User: How can a small binder cover a site that mixes charged side chains, exposed nonpolar groups and loop backbone? My target is a nicotinamidase-related amidase from Maricaulis, and the design is a 78-residue minibinder.

Target: MTRYLPTLVLLDCQRESLDPGEGEDDGSNVAVADRIRRLLTSARLSGWPVLHCQYQSNRPAINCGLTVPGAPIDGLRPLSREAVFIRTGLSAYSDPDFGRMVRHHAGPPCFLVGFSAPFSLMATMFDAVARGQQLTVIPEAVGGRAVGLRSASSVRDISFDLIDRLSSTMPLDEVVETWLRSPTAPTLKTIGIGR

Starting binder: MDKEEILERIKNGNAGKAQLDILDYAEENGISSKEAAEEFVENLSDEEIEFAKEHEDEFTQMLAFLMFNGDGAEEDEE

Co-folded model of the target and the binder:
Amino acid sequence: MTRYLPTLVLLDCQRESLDPGEGEDDGSNVAVADRIRRLLTSARLSGWPVLHCQYQSNRPAINCGLTVPGAPIDGLRPLSREAVFIRTGLSAYSDPDFGRMVRHHAGPPCFLVGFSAPFSLMATMFDAVARGQQLTVIPEAVGGRAVGLRSASSVRDISFDLIDRLSSTMPLDEVVETWLRSPTAPTLKTIGIGR
Amino acid sequence: MDKEEILERIKNGNAGKAQLDILDYAEENGISSKEAAEEFVENLSDEEIEFAKEHEDEFTQMLAFLMFNGDGAEEDEE
């Protein structure tokens, strides 16, 4: 009766999130997107709920000046069965439906991946703490963004130091070993539809 | 609950958020999300069951989430 699946939350997995900001692009966000893509494929095969939080803004500077905002990164498009939460605020919790959905996730982890460590992700983690909600960050699946003279990687590292004081993280290897065992995905029969 | 609105959300590709309608009903009536989801299933007509077969991924994801999410938390509190 008590088989619980973790939830995977994709935060701002949109094309503009691949932009590391000012400074040299070391390709780290592309590598993060590849890891998210592999994790998402495995989560879908295992039947995990998937939540997509998308950032929409009418201010080009916030979206790094891109004229095609909001498009999902290739391979990270939502499926019709997956929830999509669209917001204009920085924190995912600025859409109140997101917080209501997370509140329903009692038990197994609610894993948070995506972009970017110092901005949308950090704002979301502060809001989760304020609401007493537990989001577990997977560091290898979180992208960075350069701030001032600090590289995207350096900013990502300090962001994880802050997150460790706010909540929990789980390394990707541990997620795979502990939670991506071969659970049976739900069917109509398992939910009682089958007259 | 408004079964027809929930089914319309699923038809339009909003199944992930349709579960919030069931959660609202549960809160308004002081019942668990599992009880509300079971009520939704119990009230499906034969025609709506055929619709569920055509939208299996959406129905299973929505309802499994509502039915199985709370069991571990309840055990921890006991």

Model: It has to shield nonpolar surface from water while leaving polar groups with partners. Every structure and binding outcome here is a computed prediction, not a measurement.

User: I'm considering ordering the binder with V41I, Q61F and D71E. Does it bind better or worse than the start?

Model: Far better, by prediction, so it becomes the incumbent that the next swaps build on. In helix 5, Q61 meets only target R81, whereas the phenylalanine ring also reaches G47 and P186. In helix 3, I41 adds target I191 to its I193 contact. Loop position 71 has no lasting partner either way. Binder N14 and G16 also gain hydrogen bonds to target backbone. Extra nonpolar burial plausibly helps, though no single swap can take the credit.

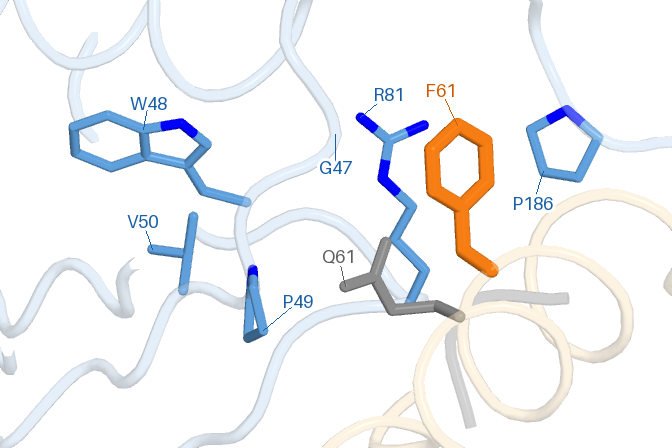
Q61F beside target G47, R81 and P186, with the old side chain gray, the new one orange and target residues blue. Throughout, dashed lines are the polar contacts of just the one model drawn; a bond that most other predictions lack is treated as absent in the text.

User: Tighter or looser after G13A and A64H?

Model: Looser in the model, so the incumbent stays. Loop residue A13 settles against target S80, which glycine only grazes, and H64 in helix 5 keeps alanine's contact with target P186. Binder residues 14 to 16 lose hydrogen bonds to target backbone, perhaps because that stretch needs a flexible glycine nearby.

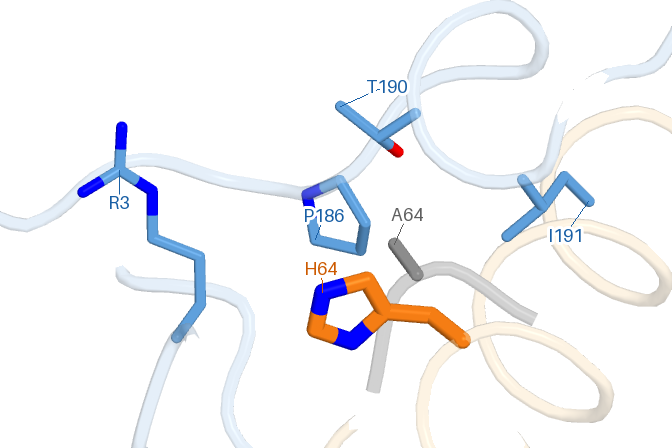
A64H with target P186, T190 and I191.

User: Do K17R and A64V improve complementarity?

Model: No, predicted binding worsens. In helix 2, R17 keeps lysine's contacts with target F85 and D97, adding a salt bridge to D95 and a hydrogen bond to the V84 backbone. V64 reaches target I191 as well as P186. However, binder N14 and G16 lose bonds to target backbone, which may outweigh the local gains.

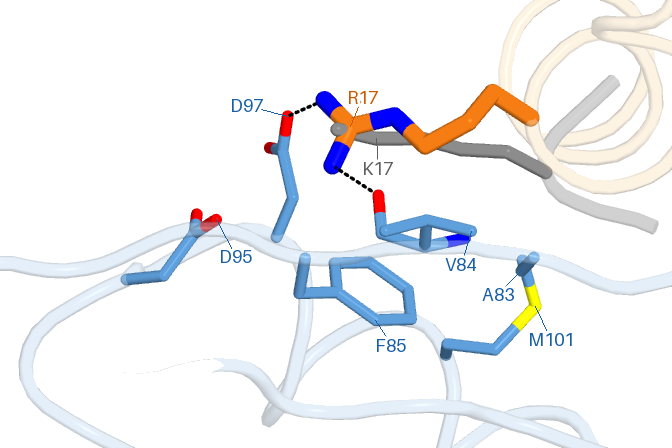
K17R with target V84, F85, D95 and D97.

User: Which way do G16R and F59L shift affinity?

Model: Downward, the prediction says. In helix 2, G16 bonds backbone to backbone with target R81 and E82. Arginine instead lies against target A83 and F85 and pairs with D97, and the binder shifts. In helix 5, L59 sits more firmly on target I191 and I193 than phenylalanine does. These contacts apparently fail to repay the lost backbone pairing.

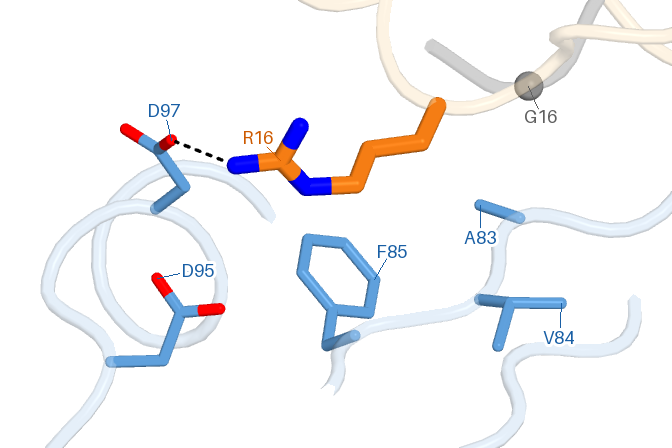
G16R near target A83, F85 and D97, with the old binder laid onto the new pose.

User: Is the variant with D24E, F61Q and G70L worse than the incumbent?

Model: Yes, it is predicted to be far worse. Q61 retains target R81 but gives up G47 and P186. In helix 2, E24 loses aspartate's salt bridge to target R100 and hydrogen bond to H104, despite having the same charge. Loop residue L70 reaches target H104, where glycine brushes R3 and Y4. The losses at either 24 or 61 could explain the drop.

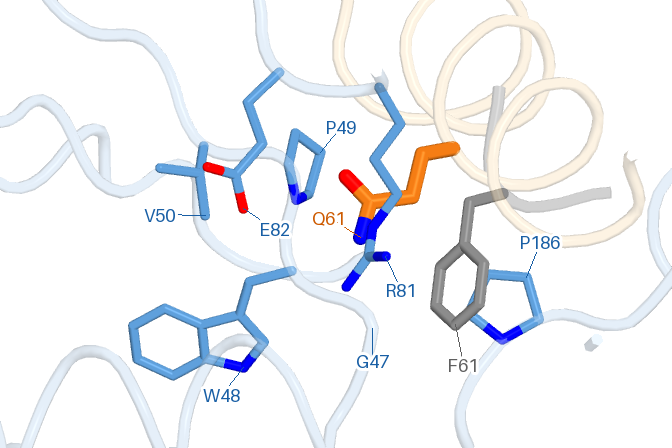
F61Q with target G47, R81, E82 and P186.

User: Does pairing A52M with F61Q make a stronger binder?

Model: No, a much weaker one in the model. M52 in helix 4 rests on target I193, which alanine hardly reaches, but binder I41 loses target I191 and binder L44 loses I193. Q61 again lets go of target G47 and P186. The repetition suggests that the ring matters, without isolating it.

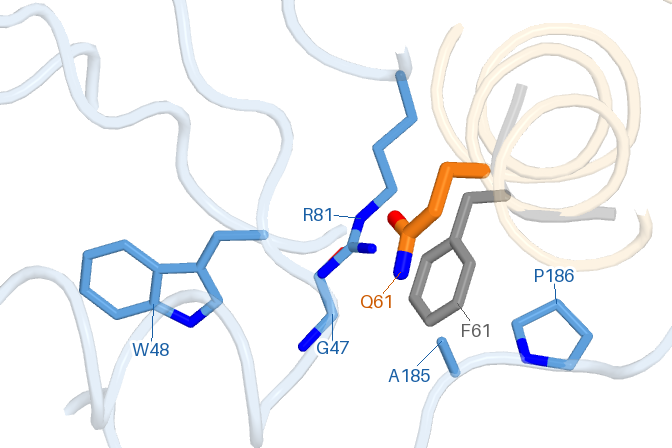
F61Q with target G47, R81 and P186.

User: Would ordering G13T with G70Q get me better or worse binding?

Model: Worse, as computed. T13 only skims target S80, and Q70 finds no stable partner, so two loop glycines are spent for no firm contact. Binder G16 also loses its backbone bond to target E82. Reduced flexibility is a possible cause, as with G13A.

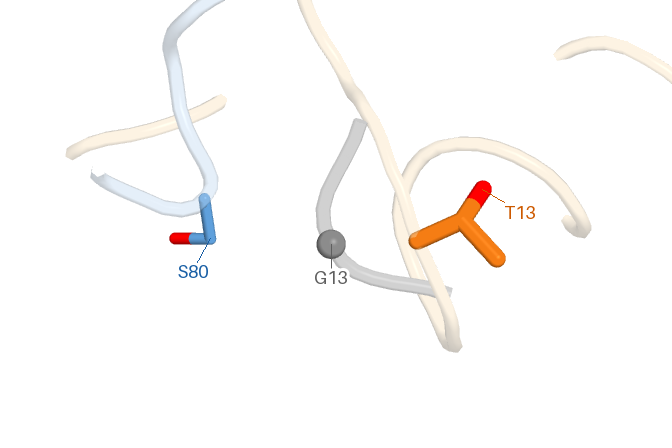
G13T beside target S80.

User: Tighter or looser with L20A, A52V and A64S?

Model: Looser, by prediction. L20 in helix 2 spans target D97, R100 and M101, while alanine reaches only M101. Polar S64 loses the contact with target P186, although V52 gains a hold on target I193. Less nonpolar coverage is a reasonable explanation.

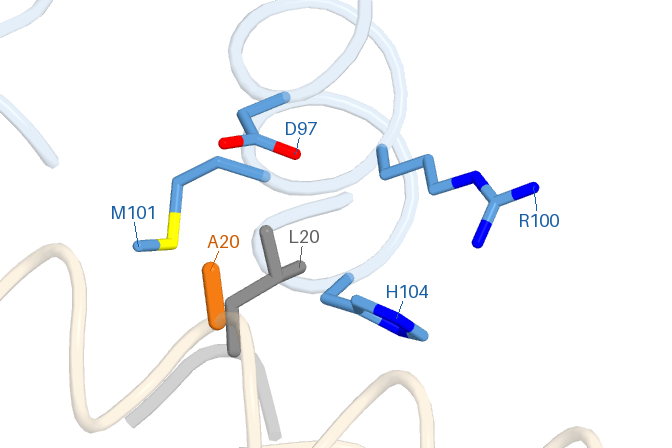
L20A with target D97, R100 and M101.

User: Do L20V and N69K improve the fit?

Model: No, modelled binding drops. The shorter V20 keeps only target D97. In helix 5, N69 lies against target Y4 and L5 and hydrogen-bonds to the L5 backbone, whereas lysine merely brushes H104 and H105. Leucine's reach and asparagine's compact amide may both be missed.

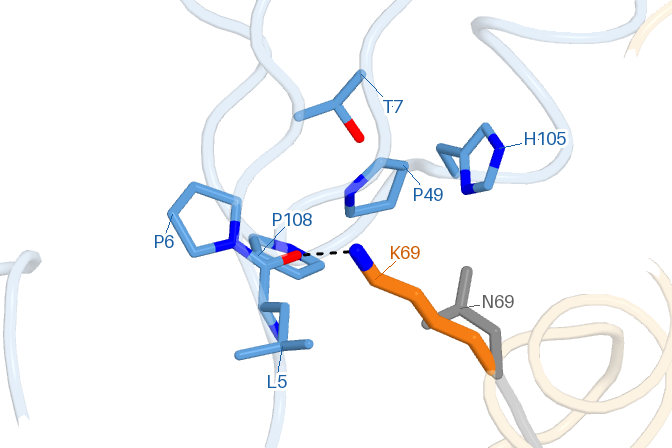
N69K near target L5, T7 and H105, with the old binder laid onto the new pose.

User: Where does affinity go with S33T and G70L?

Model: Upward in the prediction, making this the new incumbent. Position 33 in helix 3 has no persistent target contact before or after. L70 grazes target Y4 and H104 in place of glycine's R3 and Y4, and binder N69 loses its Y4 contact. These contacts don't explain the gain. G70L also appears in an earlier losing variant, a reminder that a group's outcome need not apply to each member.

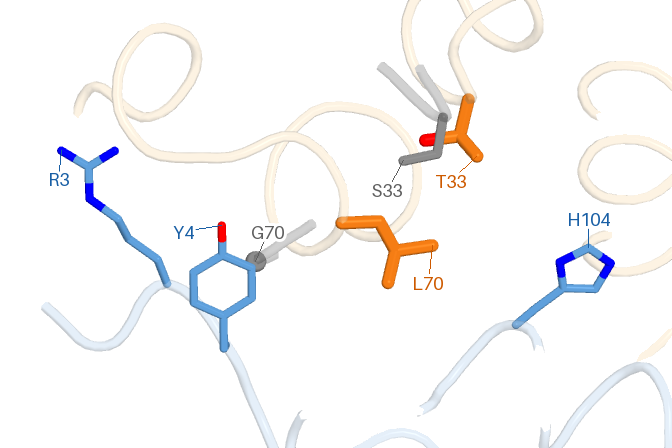
G70L and S33T, with target R3, Y4 and H104.

User: Is adding A15I and A73H worse than this incumbent?

Model: No, it is predicted to be better, and both swaps carry forward. In helix 2, A15 touches target R81 and bonds to the S80 backbone, while the larger isoleucine spreads across R81, E82 and A83. Loop position 73, previously free, now meets target A106. The binder shifts, losing backbone bonds made by N14 and G16, but its Q19 reaches target M101 and its L23 and E27 engage target R100. Broader side-chain contact may more than compensate.

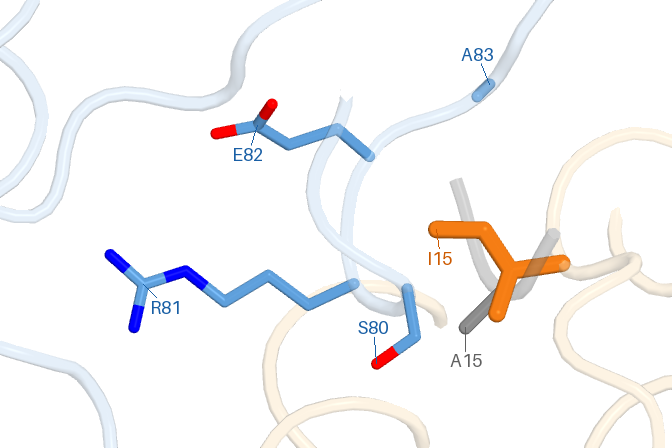
A15I with target S80, R81, E82 and A83.

User: Is the variant with N69D, L70F and E74P stronger?

Model: No, far weaker as modelled, and the pose moves. D69 loses asparagine's hydrogen bonds to target L5 and T7. Position 70 leaves target M101 and R103 for R3, H105 and P108. Loop residue P74 touches target Y4 and W179 but lacks E74's backbone bond to Y4. Lost hydrogen bonding may contribute, since aspartate has no side-chain donor and proline no backbone NH.

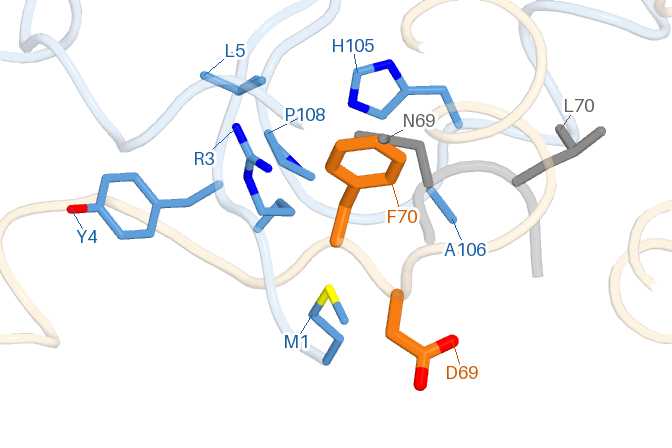
L70F and N69D near target R3, L5, H105 and P108, with the old binder laid onto the new pose.

User: Suppose I order A52M, F61L and D76F together. Better or worse?

Model: Far worse, according to the model. L61 touches the same target residues as phenylalanine, M52 meets target I193, and loop position 76 stays marginal. Elsewhere, binder I15, L23 and T33 lose target E82, R100 and R103, respectively. Leucine may fill the space less well than a flat ring, but A52M is also common to two large drops.

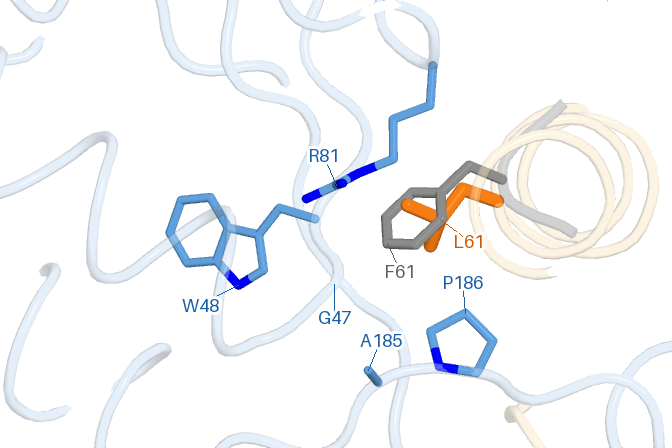
F61L with target G47, R81 and P186.

User: Tighter or looser after D57E, F61Y and F68W?

Model: Looser is the prediction for these helix 5 swaps. E57 preserves the salt bridge to target R81, and Y61 keeps phenylalanine's partners. W68 retains target T190 and trades Y4 for R3, P186 and I191, while binder I41 and M67 lose I191. The bulky tryptophan may displace its neighbours, or tyrosine's hydroxyl may be costly to bury.

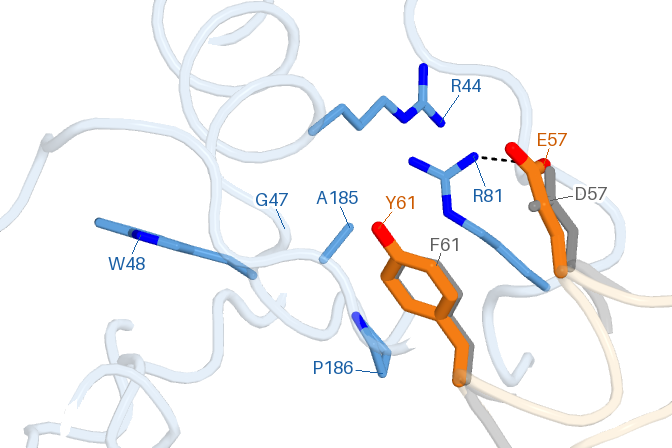
F61Y and D57E with target G47, R81 and P186.

User: Do D57P and L63R make the surfaces more complementary?

Model: No, predicted binding is far worse. The model finds no reliable placement, so the new contacts are unknown. In the incumbent, D57 pairs with target R81 and L63 covers target I191. Proline removes that charge and could distort helix 5, while arginine would bring a charge to a nonpolar patch.

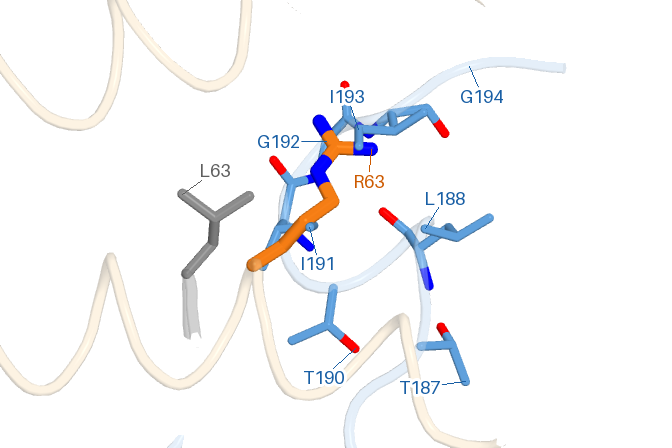
L63R near target L188, I191 and I193, with the variant laid onto the earlier design's pose.

User: In which direction do T60S and F61S move affinity?

Model: Downward, as computed. Without threonine's methyl group, S60 in helix 5 keeps target P186 and T187 but loses L188. S61 holds only target R81. Both swaps remove nonpolar surface, and new contacts from binder A52 and E56 to the same target loop may soften the loss.

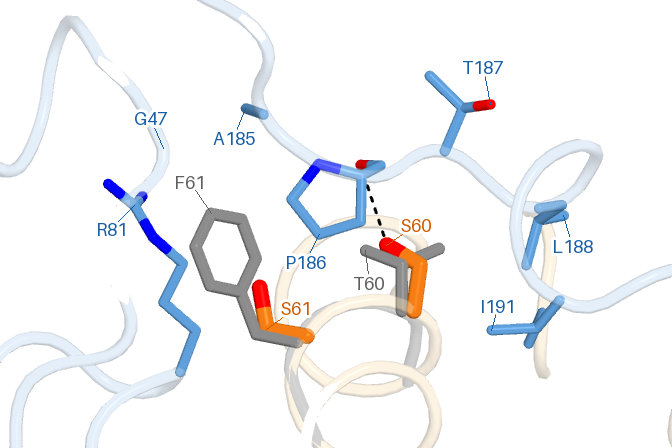
T60S and F61S with target R81, P186, T187 and L188.

User: Is reverting with I15A and E71D worse than the incumbent?

Model: Yes, it is expected to bind worse. A15 gives up side-chain contact with target E82 and A83 and regains its S80 backbone bond. Position 71 stays peripheral, grazing target Y4 instead of R103. The binder shifts and recovers bonds from N14 and G16, but its Q19 loses target M101 and its L23 and E27 lose target R100. This reversal suggests that I15 supports the incumbent's pose.

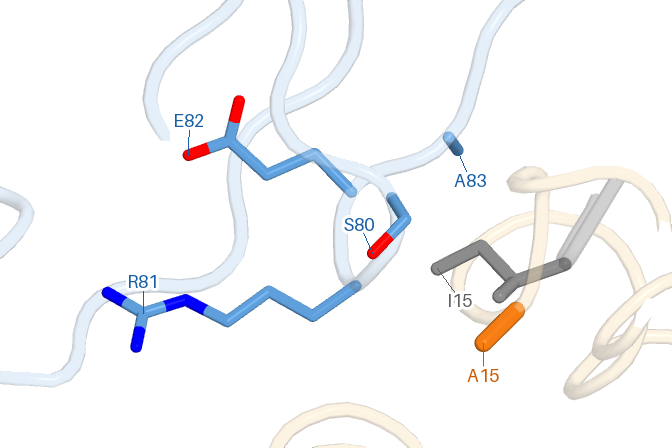
I15A with target S80, R81, E82 and A83.

User: Which design comes out best overall?

Model: The incumbent carrying A15I, S33T, V41I, Q61F, G70L, D71E and A73H. It is predicted to bind far better than the start, with a confidently modelled interface.

Final binder: MDKEEILERIKNGNIGKAQLDILDYAEENGISTKEAAEEFIENLSDEEIEFAKEHEDEFTFMLAFLMFNLEGHEEDEE

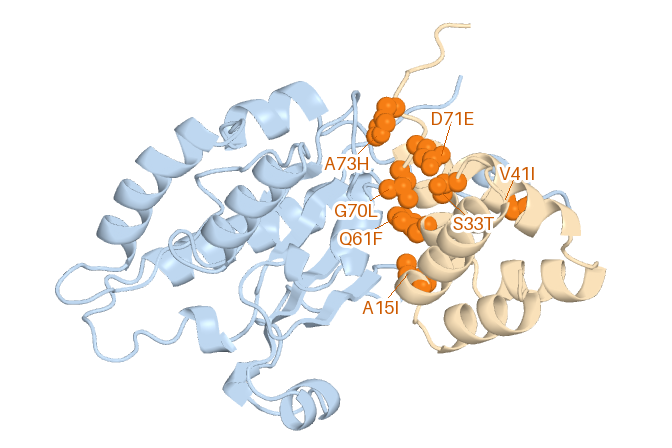
The final complex, with the target pale blue, the binder pale orange and side chains that differ from the start as orange spheres.

User: What does this target want from a binder?

Model: The predictions favor nonpolar coverage bordered by matched polar groups, though grouped swaps make each preference an inference. On binder helix 5, that means phenylalanine at 61 against target G47, R81 and P186, with a small alanine at 64. Binder T60, L63, M67 and I41 cover the target stretch from P186 to I193. On helix 2, the favored residues are sizeable aliphatic ones: I15 over target R81 to A83, and L20 across D97, R100 and M101.

Around these, binder acids meet target arginines, D57 with R81, and D24 and E27 with R100. The binder's N69 amide bonds to target L5 and T7.

The predictions argue against replacing F61, even with tyrosine or leucine, and against shortening L20, enlarging A52 or A64, or replacing G13 or G16. Variants with a charge at 63 or 69, or proline at 57 or 74, also fare poorly. They favor judging a swap by the whole interface, since a new local contact often comes with a loss elsewhere.